The target is a Nudix hydrolase domain-containing protein from Halobacteria.

Target sequence: MDGRCDTTNTMSLLPGTDVHQVRLGAKARITTADRVLLVQERHADGSPFWTLPGGGVVPDESLIGGLRRELREELDCAITIDSFRETVWYAHESGMHTLTAYRIFDCHLLSAPQPNPTEGIINYQWASHDTLPATMLPQLRFAL

Starting minibinder: MPYAFYVTPEAGRALSEAYREQDRKVAEVFRMGISEEERDRLTRELEKELERKIQEILRRFREQ

This is the structural model for those sequences.
């Protein structure tokens, strides 16, 4: 399981921890009829979890360009990117000490999502805020 | 709060402030009413500035 961070825009101090790398990513918050689009992926141990679509950006691409690429790869859909919402943080407990910052954008789909198992997407759902899955990444719950 | 990644109060504060500043700037770019192409260009420049700042902070922390 990837690292756990405090609430959005807050970081807790842990003495003796080195941060060796900061990675950037983007995720899409897509809503319709008071529901939010979630995708299901697997952790390294094979256990499933729910998260927002999106992921890390690669060198030489923007956060916005990377988010469009991720939505195409993960769900075979195009999006509009309407506004910036907030940044959420992940921290690894591993010896790599990597901090990942995901910029969350409010987006709309331009076509129906088609989950791509080759990109690691097992499933998707339109989840109500009242019934968010228990296995959703906790850092993202506060961002929805 | 089992897994915070901070190493010192100073480094954590510097990282947090750098991201807050960038969040404010990115939000302003999205409010400018400019073309999507220009918005993407400005956002990319802000990302480069942030990455440079983060690497500087991490380098300072490692040298301690």
């Amino acid at each position: 399981m990837d690292g756990r961070c405090d609430t959005t825009n807050t970081m807790s101090l842990l003495p003796g921890t080195d941060v060796h790398q900061v990675r950037l990513g983007a995720k899409a918050r897509i809503t319709t009829a008071d529901r939010v689009l979630l995708v299901q992926e697997r952790h390294a141990d094979g256990s499933p979890f729910w998260t927002l679509p999106g992921g890390g950006v690669v060198p030489d691409e923007s956060l916005i360009g990377g988010l469009r690429r991720e939505l195409r790869e993960e769900l075979d859909c195009a999006i509009t990117i309407d506004s910036f919402r907030e940044t959420v943080w992940y921290a690894h407990e591993s010896g790599m000490h990597t901090l990942t910052a995901y910029r969350i954008f409010d987006c709309h789909l331009l076509s129906a999502p088609q989950p791509n198992p080759t990109e690691g997407i097992i499933n998707y759902q339109w989840a109500s805020h009242d019934t968010l899955p228990a296995t959703m990444l906790p850092q993202l719950r506060f961002a929805l | 709060m089992p897994y915070a990644f901070y190493v010192t109060p100073e480094a954590g504060r510097a990282l947090s402030e750098a991201y807050r500043e960038q969040d404010r700037k990115v939000a302003e770019v999205f409010r400018m009413g400019i073309s999507e192409e220009e918005r993407d260009r400005l956002t990319r420049e802000l990302e480069k500035e942030l990455e440079r700042k983060i690497q500087e902070i991490l380098r300072r922390f490692r040298e301690q």

Every structure and binding outcome here comes from computation, not experiment.

## Mutant 1: A4→D

A4, in the binder's strand, only grazes target L14 and T17. What does an acidic side chain do here?

Prediction: The mutant is a better predicted binder and becomes the parent. D4 makes no lasting contact with the target, so contacts do not explain the gain.

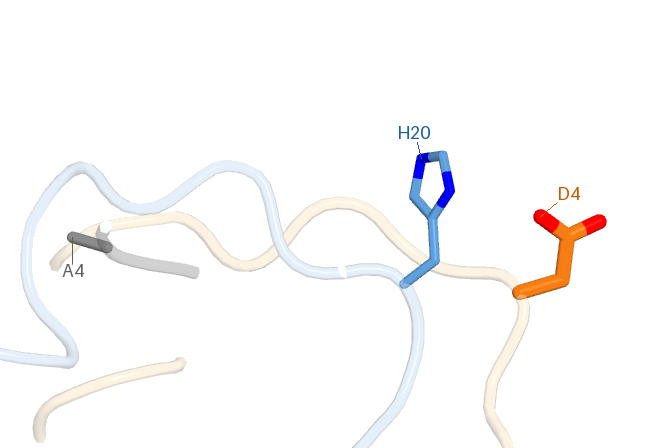
A4→D near target H20, with the old binder laid onto the new pose; in close-ups the old side chain is gray, the new one orange and the target blue. These views use one predicted model apiece and draw its polar contacts as dashes; some don't hold up in repeat predictions, and the text doesn't count them.

## Mutant 2: Y3→S

In the parent, neighboring Y3 has no steady target contact. Does its ring matter?

Prediction: Predicted binding is about the same, and Y3 stays. S3 brushes target H20, and binder V7 gains a backbone hydrogen bond to target G16. The tyrosine ring appears dispensable.

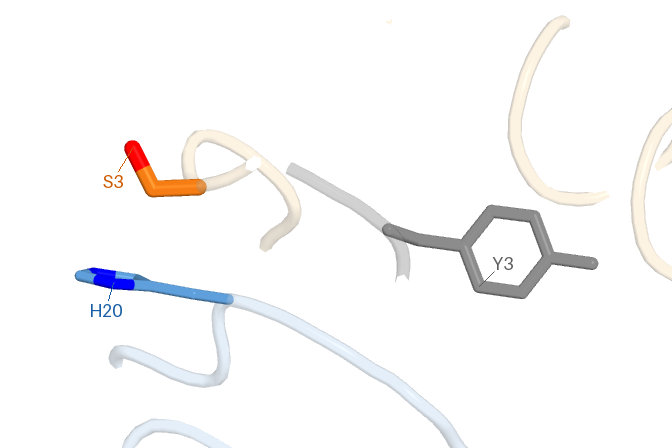
Y3→S near target H20, with the old binder laid onto the new pose.

## Mutant 3: F5→R/V7→E/D23→W/F30→K

F5 skims target V19 and H20, and loop residue V7 rests on target V19. In the first helix, D23 packs against target F84, hydrogen-bonds to T87 and forms a salt bridge with R103. F30 nestles among target I64, I81, D82, S83 and F105. How does the binder respond when all four change?

Prediction: This is a far poorer predicted binder, with no reliable placement on the target. Charging hydrophobic positions and removing a salt bridge could both hurt, but the effects cannot be separated.

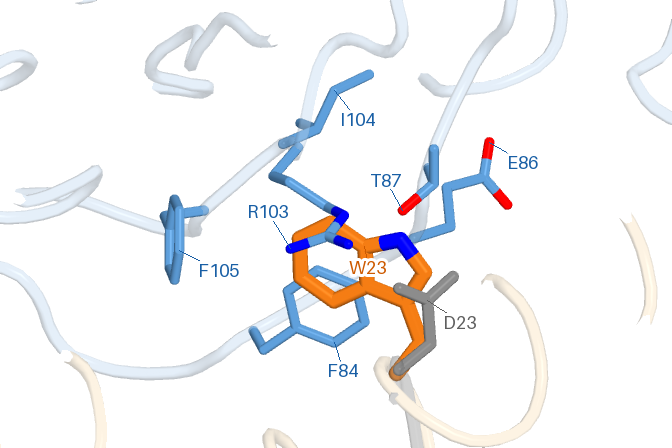
D23→W with target F84, E86, T87, R103, I104 and F105, the mutant laid onto the parent's pose.

## Mutant 4: F30→H

Can histidine stand in for F30 among target I64, I81 and F105?

Prediction: One mutation is enough to give a far poorer predicted binder, again without a credible pose. This largely hydrophobic patch probably needs a nonpolar ring, and histidine is smaller and more polar.

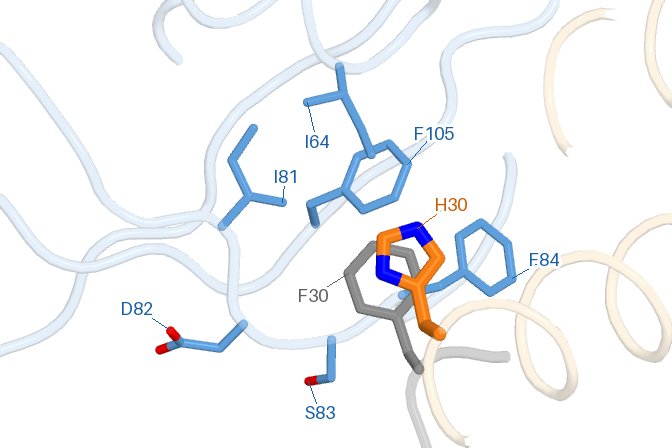
F30→H with target I64, I81, D82, S83, F84 and F105.

## Mutant 5: D4→M

D4 has no steady partner on the target. What happens with flexible, nonpolar methionine?

Prediction: The result is a poorer predicted binder, so D4 stays. M4 finds no partner either, and binder Y19 loses its packing on target R103. Aspartate outdoes both alanine and methionine, for no reason evident in its contacts.

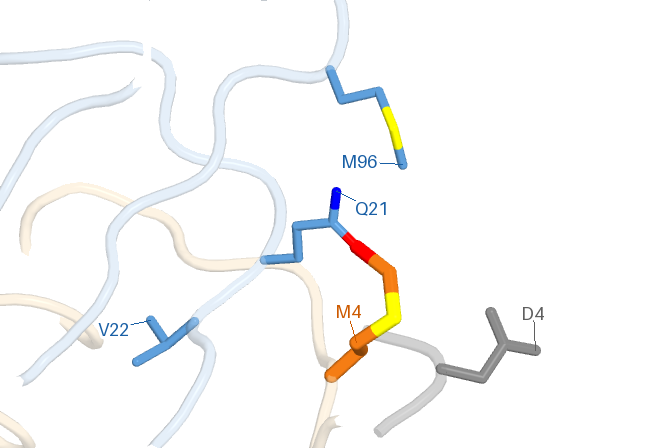
D4→M near target Q21, V22 and M96, with the old binder laid onto the new pose.

## Mutant 6: F5→N

F5 lightly touches target V19 and H20. How does a small amide compare?

Prediction: The mutant is a comparable predicted binder, and the parent is unchanged. The pose shifts and N5 makes no steady contact, suggesting that the ring contributes little in this parent.

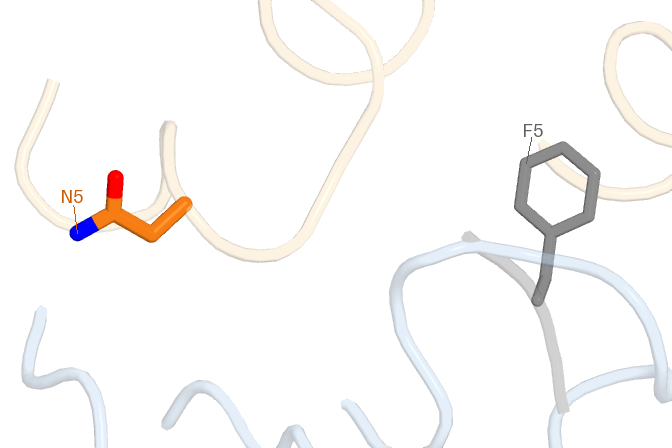
F5→N, with the old binder laid onto the new pose and no target residue close enough to draw.

## Mutant 7: Y19→F

Y19, on the first helix, lies against target L24, W89, A101 and R103. What is its hydroxyl worth?

Prediction: Removing it gives a far better predicted binder, the new parent. F19 keeps target L24, W89 and A101 and trades R103 for T87, while binder L50 and E51 now pack on target L24. The hydroxyl had no hydrogen bond to the target, so a plain ring probably spares the cost of burying a polar group.

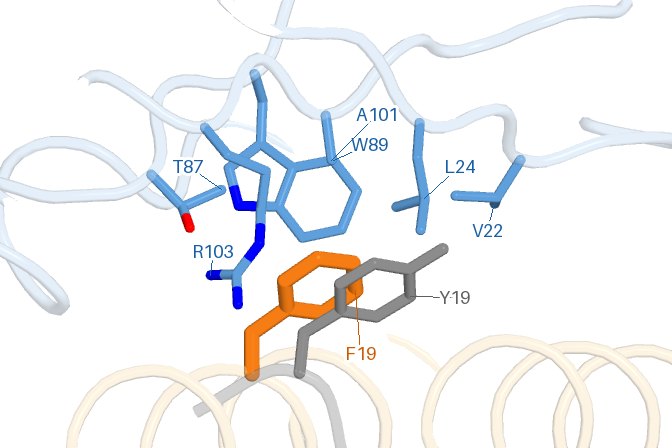
Y19→F with target V22, L24, T87, W89, A101 and R103.

## Mutant 8: E63→I

E63, in the binder's tail, has no lasting target contact. Does a hydrophobic replacement change anything?

Prediction: Predicted binding holds level, and E63 is retained. I63 also stays off the target, which likely explains the indifference.

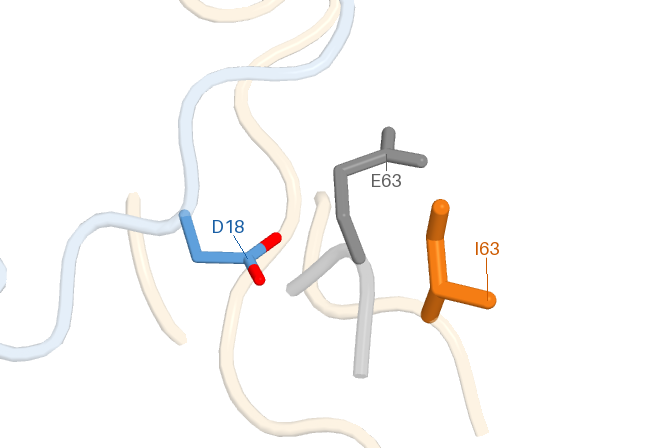
E63→I near target D18.

## Mutant 9: M1→L

At the binder's other end, M1 also lacks a steady partner. What about leucine?

Prediction: L1 makes neither a better nor a poorer predicted binder, so M1 stays. This conservative swap creates no stable contact.

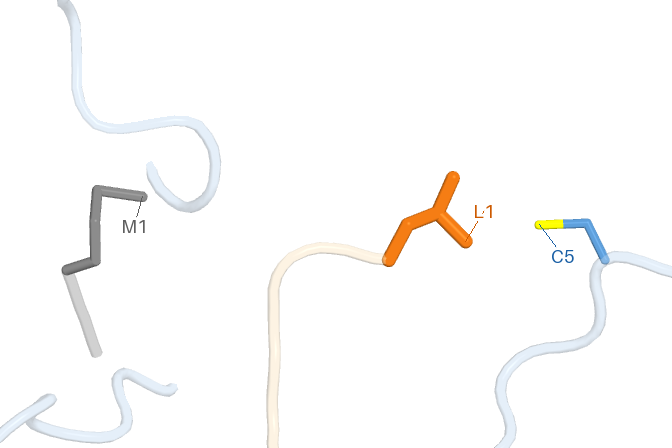
M1→L near target C5, with the old binder laid onto the new pose.

## Mutant 10: R20→M/D23→L/V26→E/L58→I

R20 has no steady target contact, while D23 engages target F84, T87 and R103. V26 also leans on target F84, and L58, in the second helix, on target V22. What follows from this reshuffling of charge and grease?

Prediction: The combination is a far poorer predicted binder whose position on the target is uncertain. Leucine cannot make D23's polar bonds, and E26 would put charge beside an aromatic ring. Both are suspects, though neither is isolated.

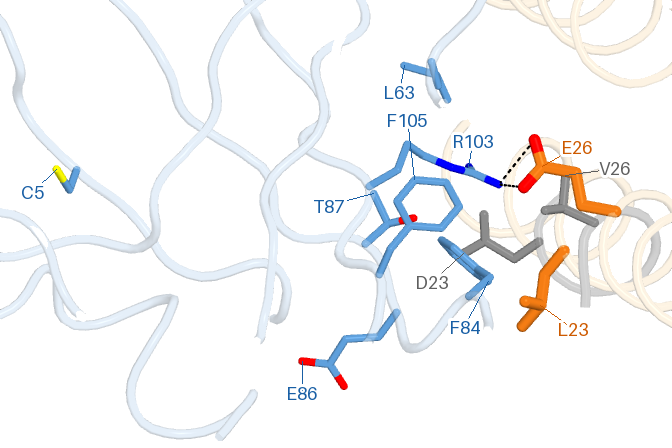
D23→L and V26→E with target C5, L63, F84, E86, T87, R103 and F105.

## Mutant 11: Y6→H/E36→D/R39→M/L50→Q

Y6 packs on target G16. In the second helix, E36 forms a salt bridge with target R68, while R39 sits near that same positive charge and hydrogen-bonds to the backbone of target I81. L50 covers target L24. How do these replacements fare together?

Prediction: They yield a far poorer predicted binder in a shifted pose. H6 keeps target G16 and Q50 hydrogen-bonds to target R103, but D36 and M39 scarcely reach the target. Binder E47 also loses its bond to the target L63 backbone. The lost contacts plausibly outweigh any relief from charge repulsion, with no single mutation shown responsible.

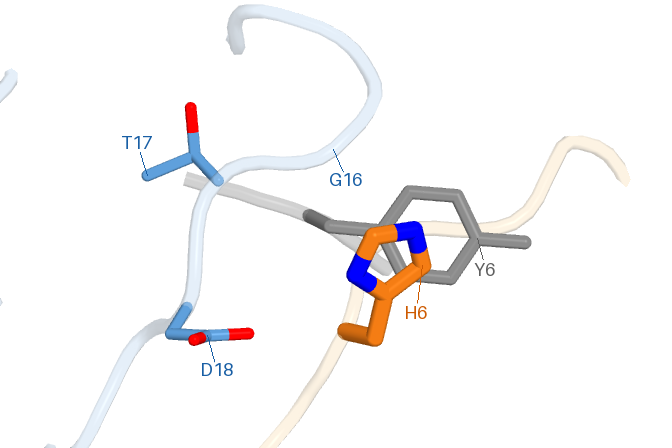
Y6→H with target G16, T17 and D18, the old binder laid onto the new pose.

## Mutant 12: D23→Q

D23 touches target F84, bonds to T87 and pairs with R103. Will a neutral polar side chain serve?

Prediction: Glutamine makes a far poorer predicted binder. Q23 still packs on target F84 and hydrogen-bonds to T87, now including its backbone, and binder Q22 bonds to target R103. The salt bridge is gone, however. Every replacement so far at this position removes the charge and fares badly, suggesting that hydrogen bonds cannot substitute for it.

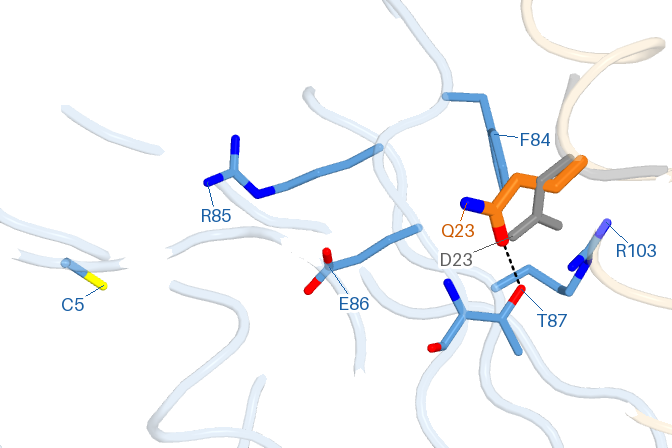
D23→Q with target C5, F84, R85, E86, T87 and R103.

## Mutant 13: V26→Y

V26 touches only target F84. What would a large aromatic do?

Prediction: The mutant is a poorer predicted binder, and V26 stays. Y26 spreads over target L63, F84, R103 and F105, while binder E51 leaves target L24. Wider contact is no guarantee of improvement: the ring may crowd the neighboring D23 salt bridge.

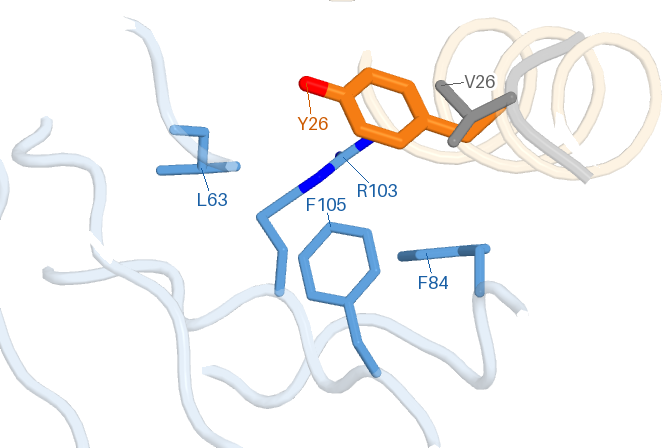
V26→Y with target L63, F84, R103 and F105.

## Mutant 14: Y3→W/A18→L/E47→Q/L58→A

Y3 and A18 have no steady target contacts. E47 packs on target S62 and L63 and hydrogen-bonds to the L63 backbone, while L58 rests on target V22. What comes of changing the strand and both helices at once?

Prediction: A better predicted binder emerges, and all four mutations enter the parent. The pose shifts so that W3 and binder F5 pair, backbone to backbone, with target V22 and H20, and W3 packs on target L24. Q47 adds a bond to the target E61 backbone, while L18 and A58 make no steady contact. Strand pairing and the amide's hydrogen-bond donor may both help, but the credit cannot be divided.

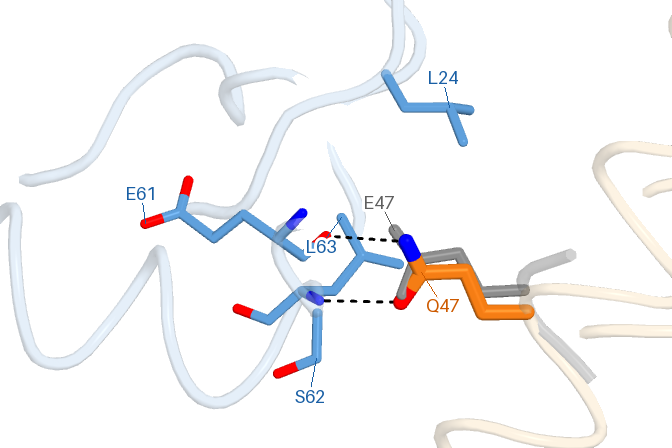
E47→Q with target L24, E61, S62 and L63.

## Mutant 15: D4→N/F19→W/D40→N/Q47→R

D4 now packs on target V19, and F19 on target L24, T87, W89, A101 and R103. D40 touches target I64 and forms a salt bridge with R68, while Q47 bonds to the backbone of target E61 and L63. What do two amides and two larger side chains bring?

Prediction: This mutant is a far poorer predicted binder, and the pose shifts. N4 moves to target H20, W19 keeps most of the old packing, and N40 loses the salt bridge. R47 bonds to the backbone of target V57, V58 and E61, and binder W3 lets go of target V22 and L24. The lost charge pair and disturbed strand are plausible causes, though no mutation is tested alone.

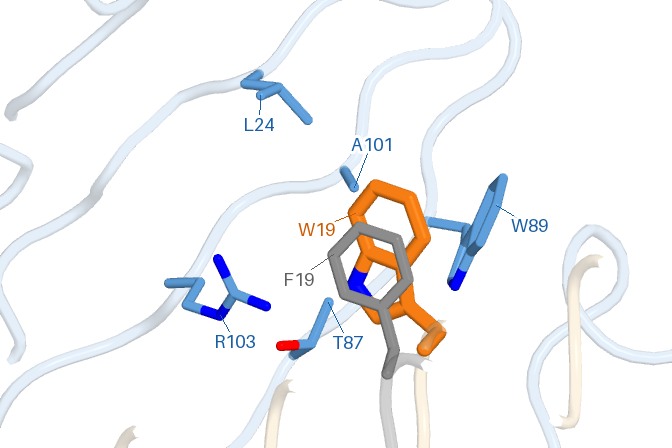
F19→W with target L24, T87, W89, A101 and R103.

## Mutant 16: Q47→N

Q47 packs on target S62 and L63 and bonds to the backbone of E61 and L63. Does the amide's length matter?

Prediction: The shorter side chain gives a poorer predicted binder, so Q47 stays. N47 only brushes target L24, E61 and L63, and binder D40 loses its salt bridge with target R68. Asparagine probably falls short of the backbone that glutamine reaches.

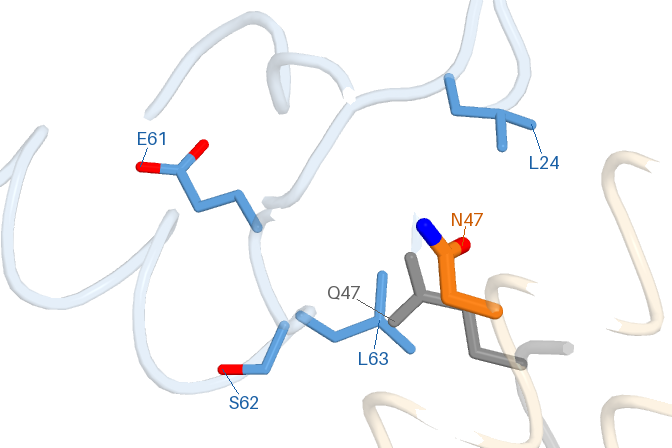
Q47→N with target L24, E61, S62 and L63.

## What the target wants

The best design is mutant 14, carrying Y3→W/A4→D/A18→L/Y19→F/E47→Q/L58→A. It is a far better predicted binder than the start, with a confidently modelled interface.

Final sequence: MPWDFYVTPEAGRALSELFREQDRKVAEVFRMGISEEERDRLTRELQKELERKIQEIARRFREQ

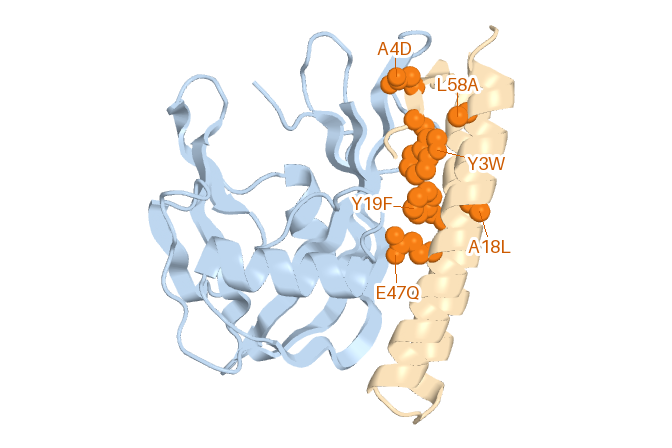
The final complex, with the target pale blue, the binder pale orange and side chains that differ from the start as orange spheres.

The predictions favor a first helix with two nonpolar rings: F19 against target L24, W89 and A101, and F30 among target I64, I81 and F105. Between them, they favor acidic D23 paired with target R103 and compact V26 on target F84.

On the second helix, the favored design keeps E36 and D40 facing target R68, L50 on target L24, and a glutamine at 47 that reaches the target E61 and L63 backbone. Its strand pairs with target H20 and V22 and carries W3 and D4. Apart from Q47 and D4, support for these choices comes from contacts and combined mutations.

The predictions argue against polar groups on the rings at binder positions 19 and 30, loss of charge at 23, a bulky ring at 26, a shorter amide at 47 and methionine at 4. The swaps tried at the binder's ends make little predicted difference.